# Shaping an antibody against a TIGR02391 family protein

The target is a TIGR02391 family protein, or possibly one domain of it. Its site combines a helix bearing charged and nonpolar side chains with several neighbouring loops.

Target sequence: MNWEELHPKVRQLAEERFNNNFYADAISMTLREVNSIVKAEILRLTGTEYDGINLMRQAFGFQYNNGNLERNARILFVPDLTTESRRNIQDGYRNIFVGAMSAIRNPKAHENMNPDESKTRHLLQLSSLLFIKLEEAGLQIPVE

Starting antibody Fv: VH: QVQLLESGAELARPGASVKLSCKASGYTSTSNSAQWVRQRPGQGLEWIGAIDLFNGPTRYSQKFKGKATLTADTSSSTASMQLSSLASEDSAVYYCARVEVGGEYWGQGTSVTVSS VL: DIQMTQSPSSLSASLGGKVTITCKANQDIGKLLAWYQHKPGKGPRLLIYYSSRLESGISSRFSGSGSGRDYSFSISNLEPEDAATYYCLQLKTDPWTFGGGTKLEIK

Computed backbone of the complex, before any changes:
Amino acid sequence: MNWEELHPKVRQLAEERFNNNFYADAISMTLREVNSIVKAEILRLTGTEYDGINLMRQAFGFQYNNGNLERNARILFVPDLTTESRRNIQDGYRNIFVGAMSAIRNPKAHENMNPDESKTRHLLQLSSLLFIKLEEAGLQIPVE
Amino acid sequence: QVQLLESGAELARPGASVKLSCKASGYTSTSNSAQWVRQRPGQGLEWIGAIDLFNGPTRYSQKFKGKATLTADTSSSTASMQLSSLASEDSAVYYCARVEVGGEYWGQGTSVTVSS
Amino acid sequence: DIQMTQSPSSLSASLGGKVTITCKANQDIGKLLAWYQHKPGKGPRLLIYYSSRLESGISSRFSGSGSGRDYSFSISNLEPEDAATYYCLQLKTDPWTFGGGTKLEIK
């Protein structure tokens, strides 16, 4: 595992678990942290606690209908939503965060997950991307 | 870097109203909100309420419903709080906090003194 | 409303020392708790959010921990500028409520 190529938060959460072959737990801890960071940020902004799939929709979602931006995104991965390309990028990353919550972080999906080392490396790389995108969007990702 | 400009100290008579303001500059995110907190002499901090400048909803502590009214002007990035029917127990320092994605910024406070 | 019981109400400690302050909620608040520093003539300053997360630009001498109803905040290697009143704040349910505060004096 090349930990230096990953976001430092992934190494902080996953390295010991990975080295002790606790692969599902290593993946789960990184995605729980993604959820917790977004939750804390949305709570600070809105006063409302969301979780999982709904949290990611509330954080990154927008409404654009027939040339009209009816609802802006609260947390942007792009400078604004004025172009179709920027809207596609924003919606794409929203879907990646939603998918990570539903398919990977979900407690039932975690309980049934039995990844080998190779699959775990790929999933930790995905977690790393999520932390990188959050930092690019302006969130703080503290590493101890 | 976000900078806050707060309205000045207020001296009022019982029964009057005052309006405190909190203007922010240097915000970079589309999502921001304002929180209002007070400290009465010799007391701790109390949360009054918040306004979400992103879409306008307000939230109030029940204690301050009818006392405080929160508004915002998104074009000037100004959050305001009107305090009505002032009484001596409303004498306090009132703080504004502005929250954006990844940041929280507090004013130095505005003194309100209610005297007979 | 959620009540926050903060202890102690005042504390005196020496330079270079360590102090610990606690807050207990009357119900589970799910780590939705922040710690603030407040000095006379200045606005409050966020130190810790989500129970243990250090705000950007805040020294790692400050730390927080806890879950459920029980939360702790510590300052290590005390410096003169740490003299202040410290507050916890729960953000689980409106109204957001502060603890009673802890006045820290440095001797």

Antibody residues are marked HC (heavy chain) or LC (light chain), and unmarked residues belong to the target. Numbering is sequential along each chain. Every structure and change in binding here comes from computation rather than measurement. Each mutant is built on the parent, the best design so far.

## 1. HC V101I and LC L91M

HC Val101 rests against Gly138 and Leu139, and LC Leu91 against Leu43. What do HC V101I and LC L91M do to the interaction?

They are predicted to tighten it, and this mutant becomes the parent. Both positions keep their partners, and HC Ile101 also reaches Ile75. Its extra carbon may fill a nonpolar gap, though either replacement could be responsible.

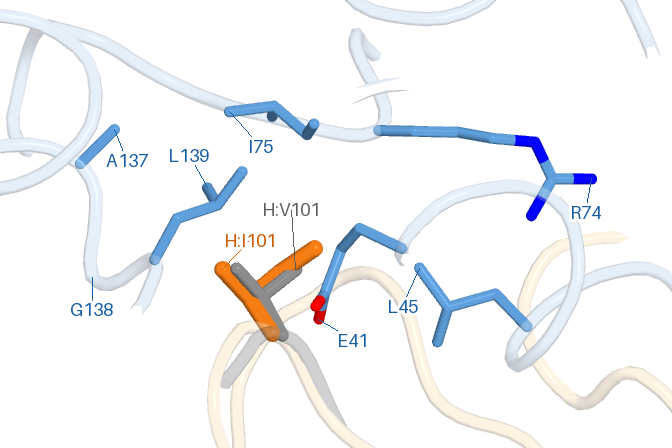
HC V101I near Ile75, Gly138 and Leu139, with the old side chain gray, the new one orange and target residues blue. Here and below, any dashes link polar atoms that lie close in one sampled model; the text counts only contacts that most of the models share.

## 2. HC E100T and LC W96V

HC Glu100 grazes Glu41, Arg44 and Leu45, while LC Trp96 brushes Leu43, Arg44 and Gly47. Should we worry about HC E100T with LC W96V?

Yes, binding is predicted to worsen, so the parent stays. HC Thr100 remains peripheral and LC Val96 finds no steady partner. Hydrogen bonds to Arg74 and Ser36 vanish elsewhere, suggesting an indirect cost.

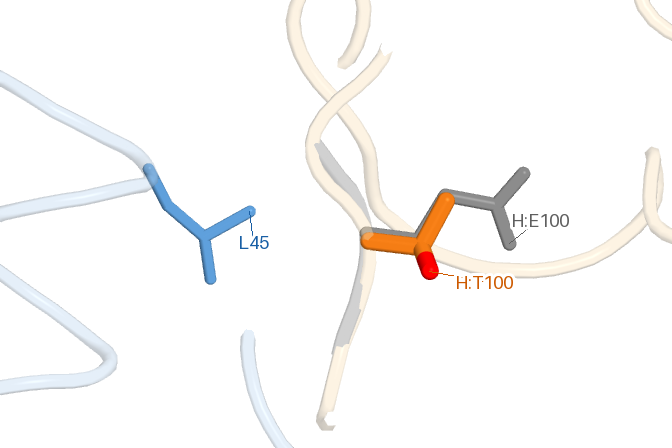
HC E100T beside Leu45.

## 3. HC P57R and LC R53Y

HC Pro57 has no lasting contact. LC Arg53 forms a salt bridge with Glu33 and touches Ser36, Ile37 and Pro142. Is the mutant with HC P57R and LC R53Y better, worse or the same?

Better, by prediction, and both replacements carry forward. HC Arg57 hydrogen-bonds to Thr48 and the Thr46 backbone. LC Tyr53 retains the packing and hydrogen-bonds to Glu33, while LC Glu55 gains a salt bridge to Arg44. The added bonds and broad ring may both help.

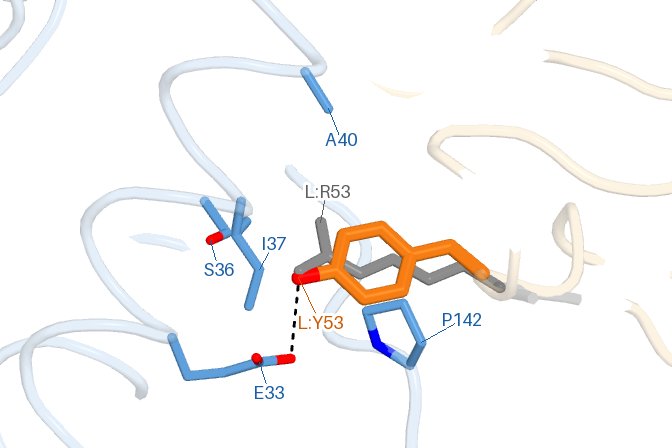
LC R53Y among Glu33, Ser36, Ile37 and Pro142.

## 4. HC D52Y and LC L32Y

HC Asp52 pairs with Arg74, and LC Leu32 lies against Leu43 and Glu49. Suppose we make HC D52Y and LC L32Y: is this a poorer binder?

Yes, a far poorer one in the model. LC Tyr32 adds Lys39 packing and a hydrogen bond to Glu49, but HC Tyr52 settles on Leu45. Arg74 loses its salt bridge and other contacts, which probably outweighs those gains.

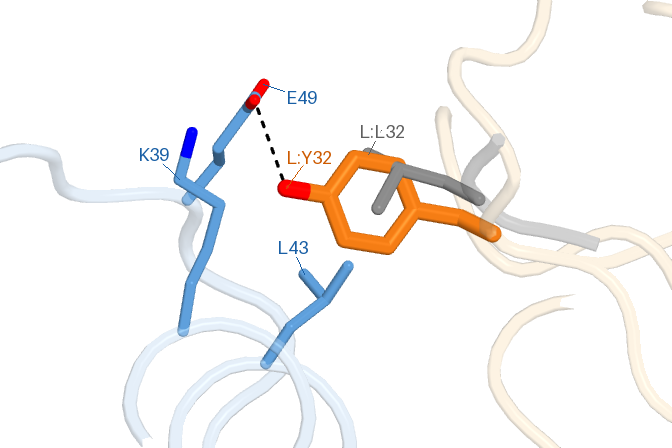
LC L32Y with Lys39, Leu43 and Glu49.

## 5. HC D52Q and HC F54H

Beside the salt bridge from HC Asp52, HC Phe54 covers Asn72, Ala73 and Arg74. How do HC D52Q and HC F54H affect the interaction?

They are predicted to loosen it greatly. HC Gln52 meets Thr46, HC His54 holds nothing steadily, and HC Ser31 releases Arg74. Removing charge and nonpolar cover together seems to dismantle the grip on this loop.

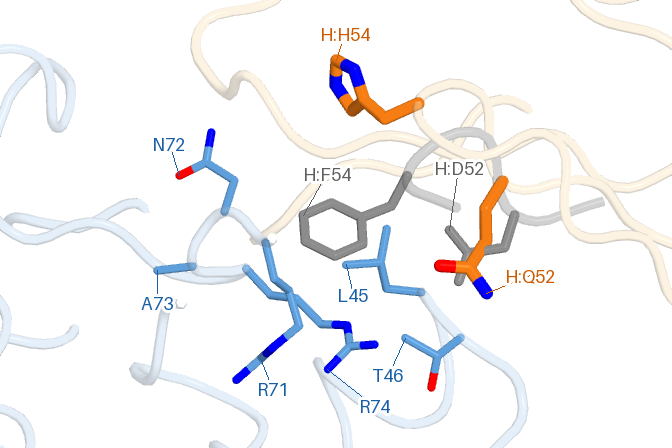
HC D52Q and HC F54H near Thr46, Asn72, Ala73 and Arg74.

## 6. HC R59F and HC V99Y

HC Arg59 skims Thr46 and Gly47, while HC Val99 sits against Arg44 and Leu45. Might HC R59F and HC V99Y wreck binding?

Yes, predicted binding falls sharply. HC Phe59 meets Gly47 and HC Tyr99 hydrogen-bonds to Glu41 and Arg44, but HC Glu104 loses its salt bridge to Arg44. The bulky tyrosine may disrupt that pairing.

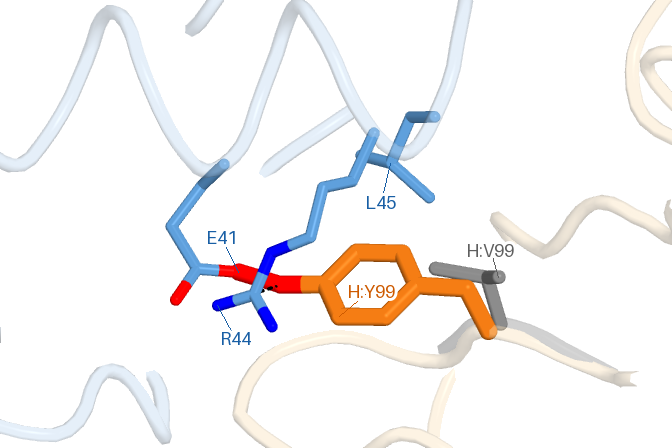
HC V99Y beside Glu41, Arg44 and Leu45.

## 7. HC T30F and HC R59Y

HC Thr30 lightly contacts Asn72, Ala73, Arg74 and Leu76, and HC Arg59 still skims Thr46 and Gly47. Do HC T30F and HC R59Y beat, match or trail the parent?

They trail it badly in predicted binding. HC Phe30 leans on Leu76 and HC Tyr59 bonds to the Thr46 backbone. HC Ser31 loses its hydrogen bond to Arg74, but the contacts hardly explain so large a drop.

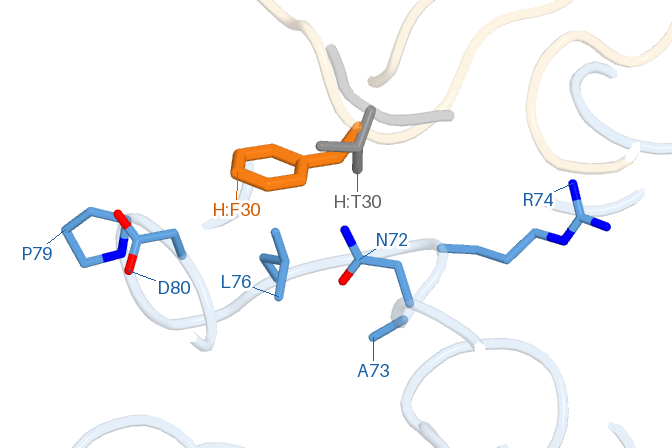
HC T30F near Ala73, Arg74 and Leu76.

## 8. HC R57E, LC L32K and LC M91Y

HC Arg57 bonds to Thr46 and Thr48, LC Leu32 contacts Leu43 and Glu49, and LC Met91 now only grazes Leu43. Would HC R57E, LC L32K and LC M91Y make a poorer binder?

Yes, the model expects a poorer one. LC Lys32 pairs with Glu49 and LC Tyr91 meets Leu43, but HC Glu57 disengages. LC Lys92 loses Glu49 and HC Glu104 loses Arg44, so the new salt bridge probably brings no net benefit.

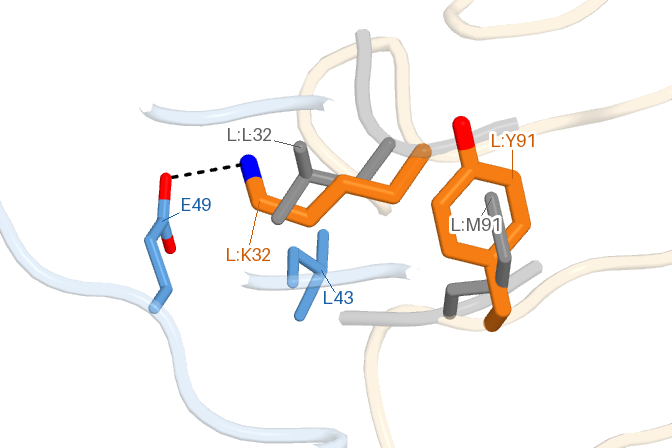
LC L32K and LC M91Y with Leu43 and Glu49.

## 9. HC S31D and HC G102Y

HC Ser31 hydrogen-bonds to Arg74, and the HC Gly102 backbone to Glu41. What happens to the interaction with HC S31D and HC G102Y?

It is predicted to weaken severely. No reliable bound arrangement emerges, so contacts cannot tell us why. Perhaps a ring cannot fit where glycine sat.

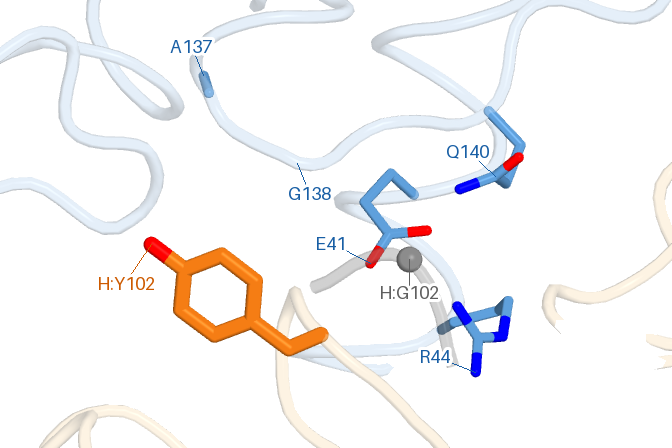
HC G102Y near Glu41, Arg44 and Gln140.

## 10. HC S31D and LC Y53K

HC Ser31 holds Arg74, while LC Tyr53 spans Glu33, Ser36, Ile37 and Pro142. Is HC S31D with LC Y53K cause for concern?

Yes, computed binding worsens, despite salt bridges from HC Asp31 to Arg74 and LC Lys53 to Glu33. Packing against Ile37 and Pro142 is lost, and charge pairs, which must compete with water, may not repay it.

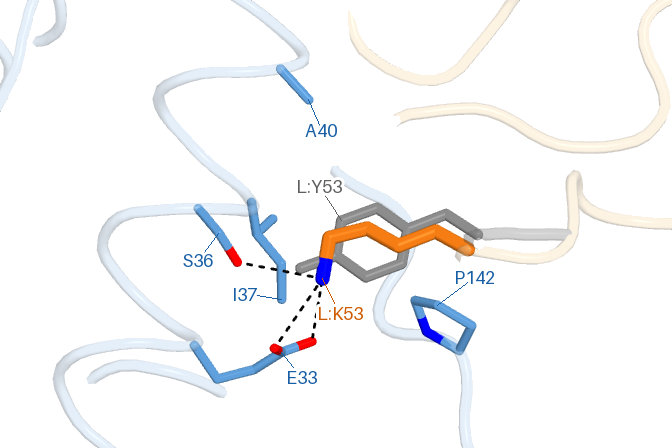
LC Y53K among Glu33, Ser36, Ile37 and Pro142.

## 11. HC S33R and LC L32F

HC Ser33 bonds to the Leu45 backbone, and LC Leu32 touches Leu43 and Glu49. Is binding better, worse or unchanged with HC S33R and LC L32F?

Much worse, the model says. HC Arg33 bonds to the Thr46 backbone instead, and LC Phe32 adds Lys39. HC Ser31 loses Arg74 and HC Glu104 loses Arg44, suggesting that added bulk displaces established contacts.

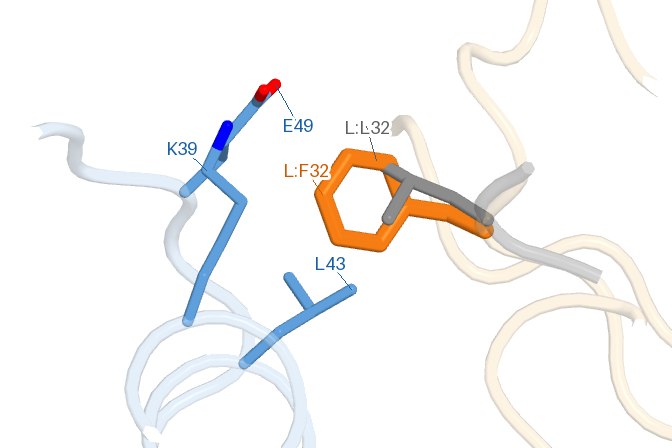
LC L32F beside Lys39, Leu43 and Glu49.

## 12. HC N55D, LC L32A and LC E55Q

HC Asn55 brushes Arg74, LC Leu32 contacts Leu43 and Glu49, and LC Glu55 pairs with Arg44. With HC N55D, LC L32A and LC E55Q, would the binder be poorer?

No, it is predicted to be better, and becomes the parent. HC Asp55 gives Arg74 a second salt bridge, LC Ala32 makes only faint contact, and LC Gln55 hydrogen-bonds to Gln140. Arg44 gains backbone hydrogen bonds from HC Glu100 and HC Gly103. The extra acid and reduced bulk may both help, but no replacement is tested alone.

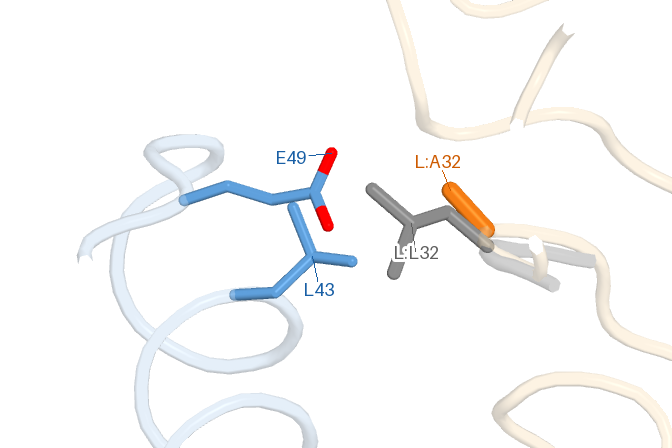
LC L32A near Leu43 and Glu49.

## 13. HC R57N, LC Y53V and LC W96S

HC Arg57 bonds to Thr46, LC Tyr53 covers the patch around Ile37, and LC Trp96 now rests on Gly47. What do HC R57N, LC Y53V and LC W96S do to the interaction?

They loosen it greatly in the model. HC Asn57 and LC Ser96 lack steady partners, and LC Val53 keeps only Pro142. The shorter side chains probably cannot reach far enough.

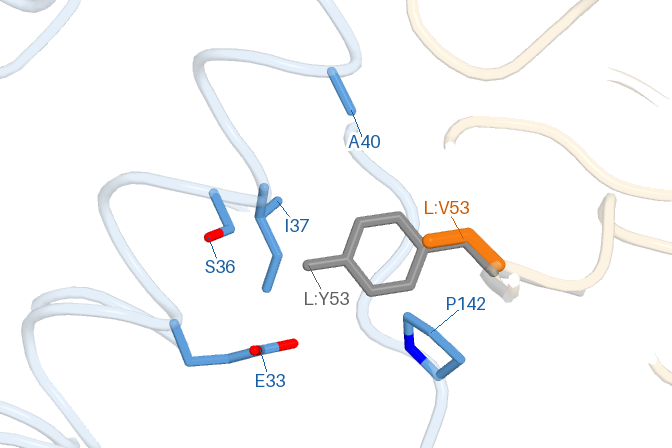
LC Y53V with Glu33, Ser36, Ile37, Ala40 and Pro142.

## 14. HC F54S and LC M91F

HC Phe54 lies along Arg71 through Arg74, and LC Met91 against Leu43. Should we fear for binding with HC F54S and LC M91F?

Yes, it is expected to decline. HC Ser54 hydrogen-bonds to Arg74 and LC Phe91 contacts Leu43 and Arg44, apparently too little to replace the ring covering the loop.

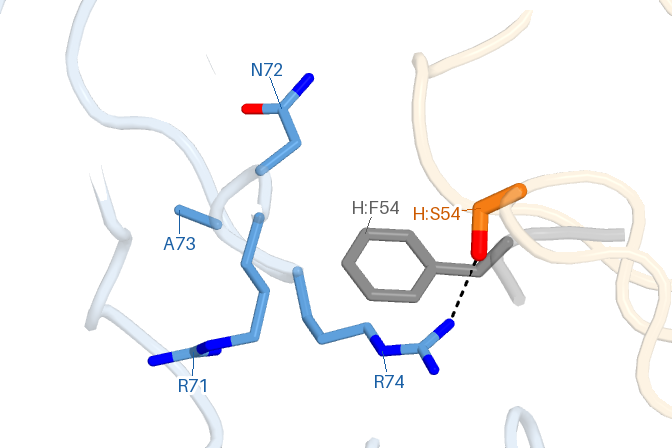
HC F54S beside Arg71, Asn72, Ala73 and Arg74.

## 15. LC S56M and LC W96E

LC Ser56 touches Gln140 and bonds to it through its own backbone, while LC Trp96 meets Gly47. Are LC S56M and LC W96E together better, worse or the same?

About the same in predicted binding, so the parent stays. LC Met56 keeps both contacts, likely because neither needs serine's hydroxyl. LC Glu96 has no steady partner, suggesting that the tryptophan's contact matters little.

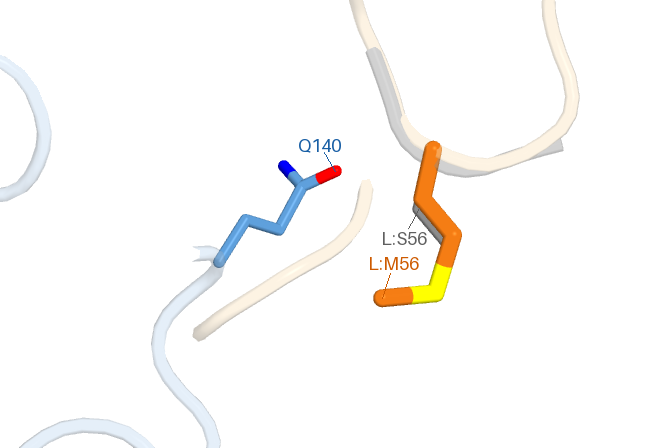
LC S56M beside Gln140.

## What does this target want?

The best design is mutant 12, predicted to bind far better than the start. It carries HC N55D, P57R and V101I with LC L32A, R53Y, E55Q and L91M.

Final sequence: VH: QVQLLESGAELARPGASVKLSCKASGYTSTSNSAQWVRQRPGQGLEWIGAIDLFDGRTRYSQKFKGKATLTADTSSSTASMQLSSLASEDSAVYYCARVEIGGEYWGQGTSVTVSS VL: DIQMTQSPSSLSASLGGKVTITCKANQDIGKALAWYQHKPGKGPRLLIYYSSYLQSGISSRFSGSGSGRDYSFSISNLEPEDAATYYCLQMKTDPWTFGGGTKLEIK

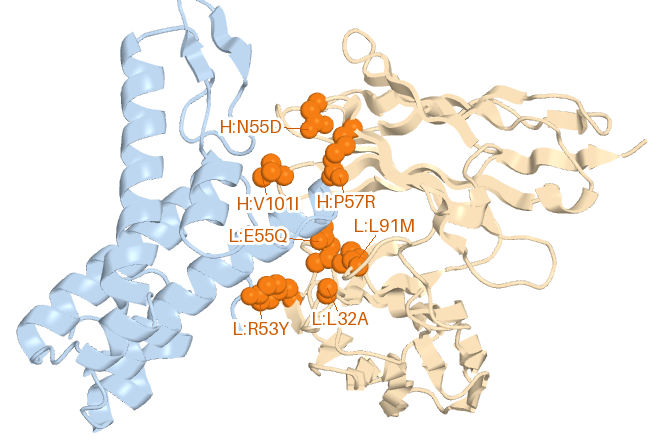
The final complex, with the target pale blue, the antibody pale orange and side chains that differ from the start as orange spheres.

The predictions favor surrounding two target arginines. Arg74 takes acids at HC 52 and 55, a hydrogen bond from HC Ser31 and nonpolar cover from HC Phe54. Arg44 takes HC Glu104, nearby backbone bonds and compact HC Val99. They also favor tyrosine at LC 53 against the helix, aliphatic side chains at HC 101 and LC 91, and long hydrogen-bond donors at HC 57 and 59 reaching Thr46.

Because replacements always came in groups, the warnings are tentative. The predictions disfavor added bulk at LC 32 or HC 33, 99 and 102, rings at HC 30 and 59, and above all new contacts made at the expense of the grip on Arg44 or Arg74.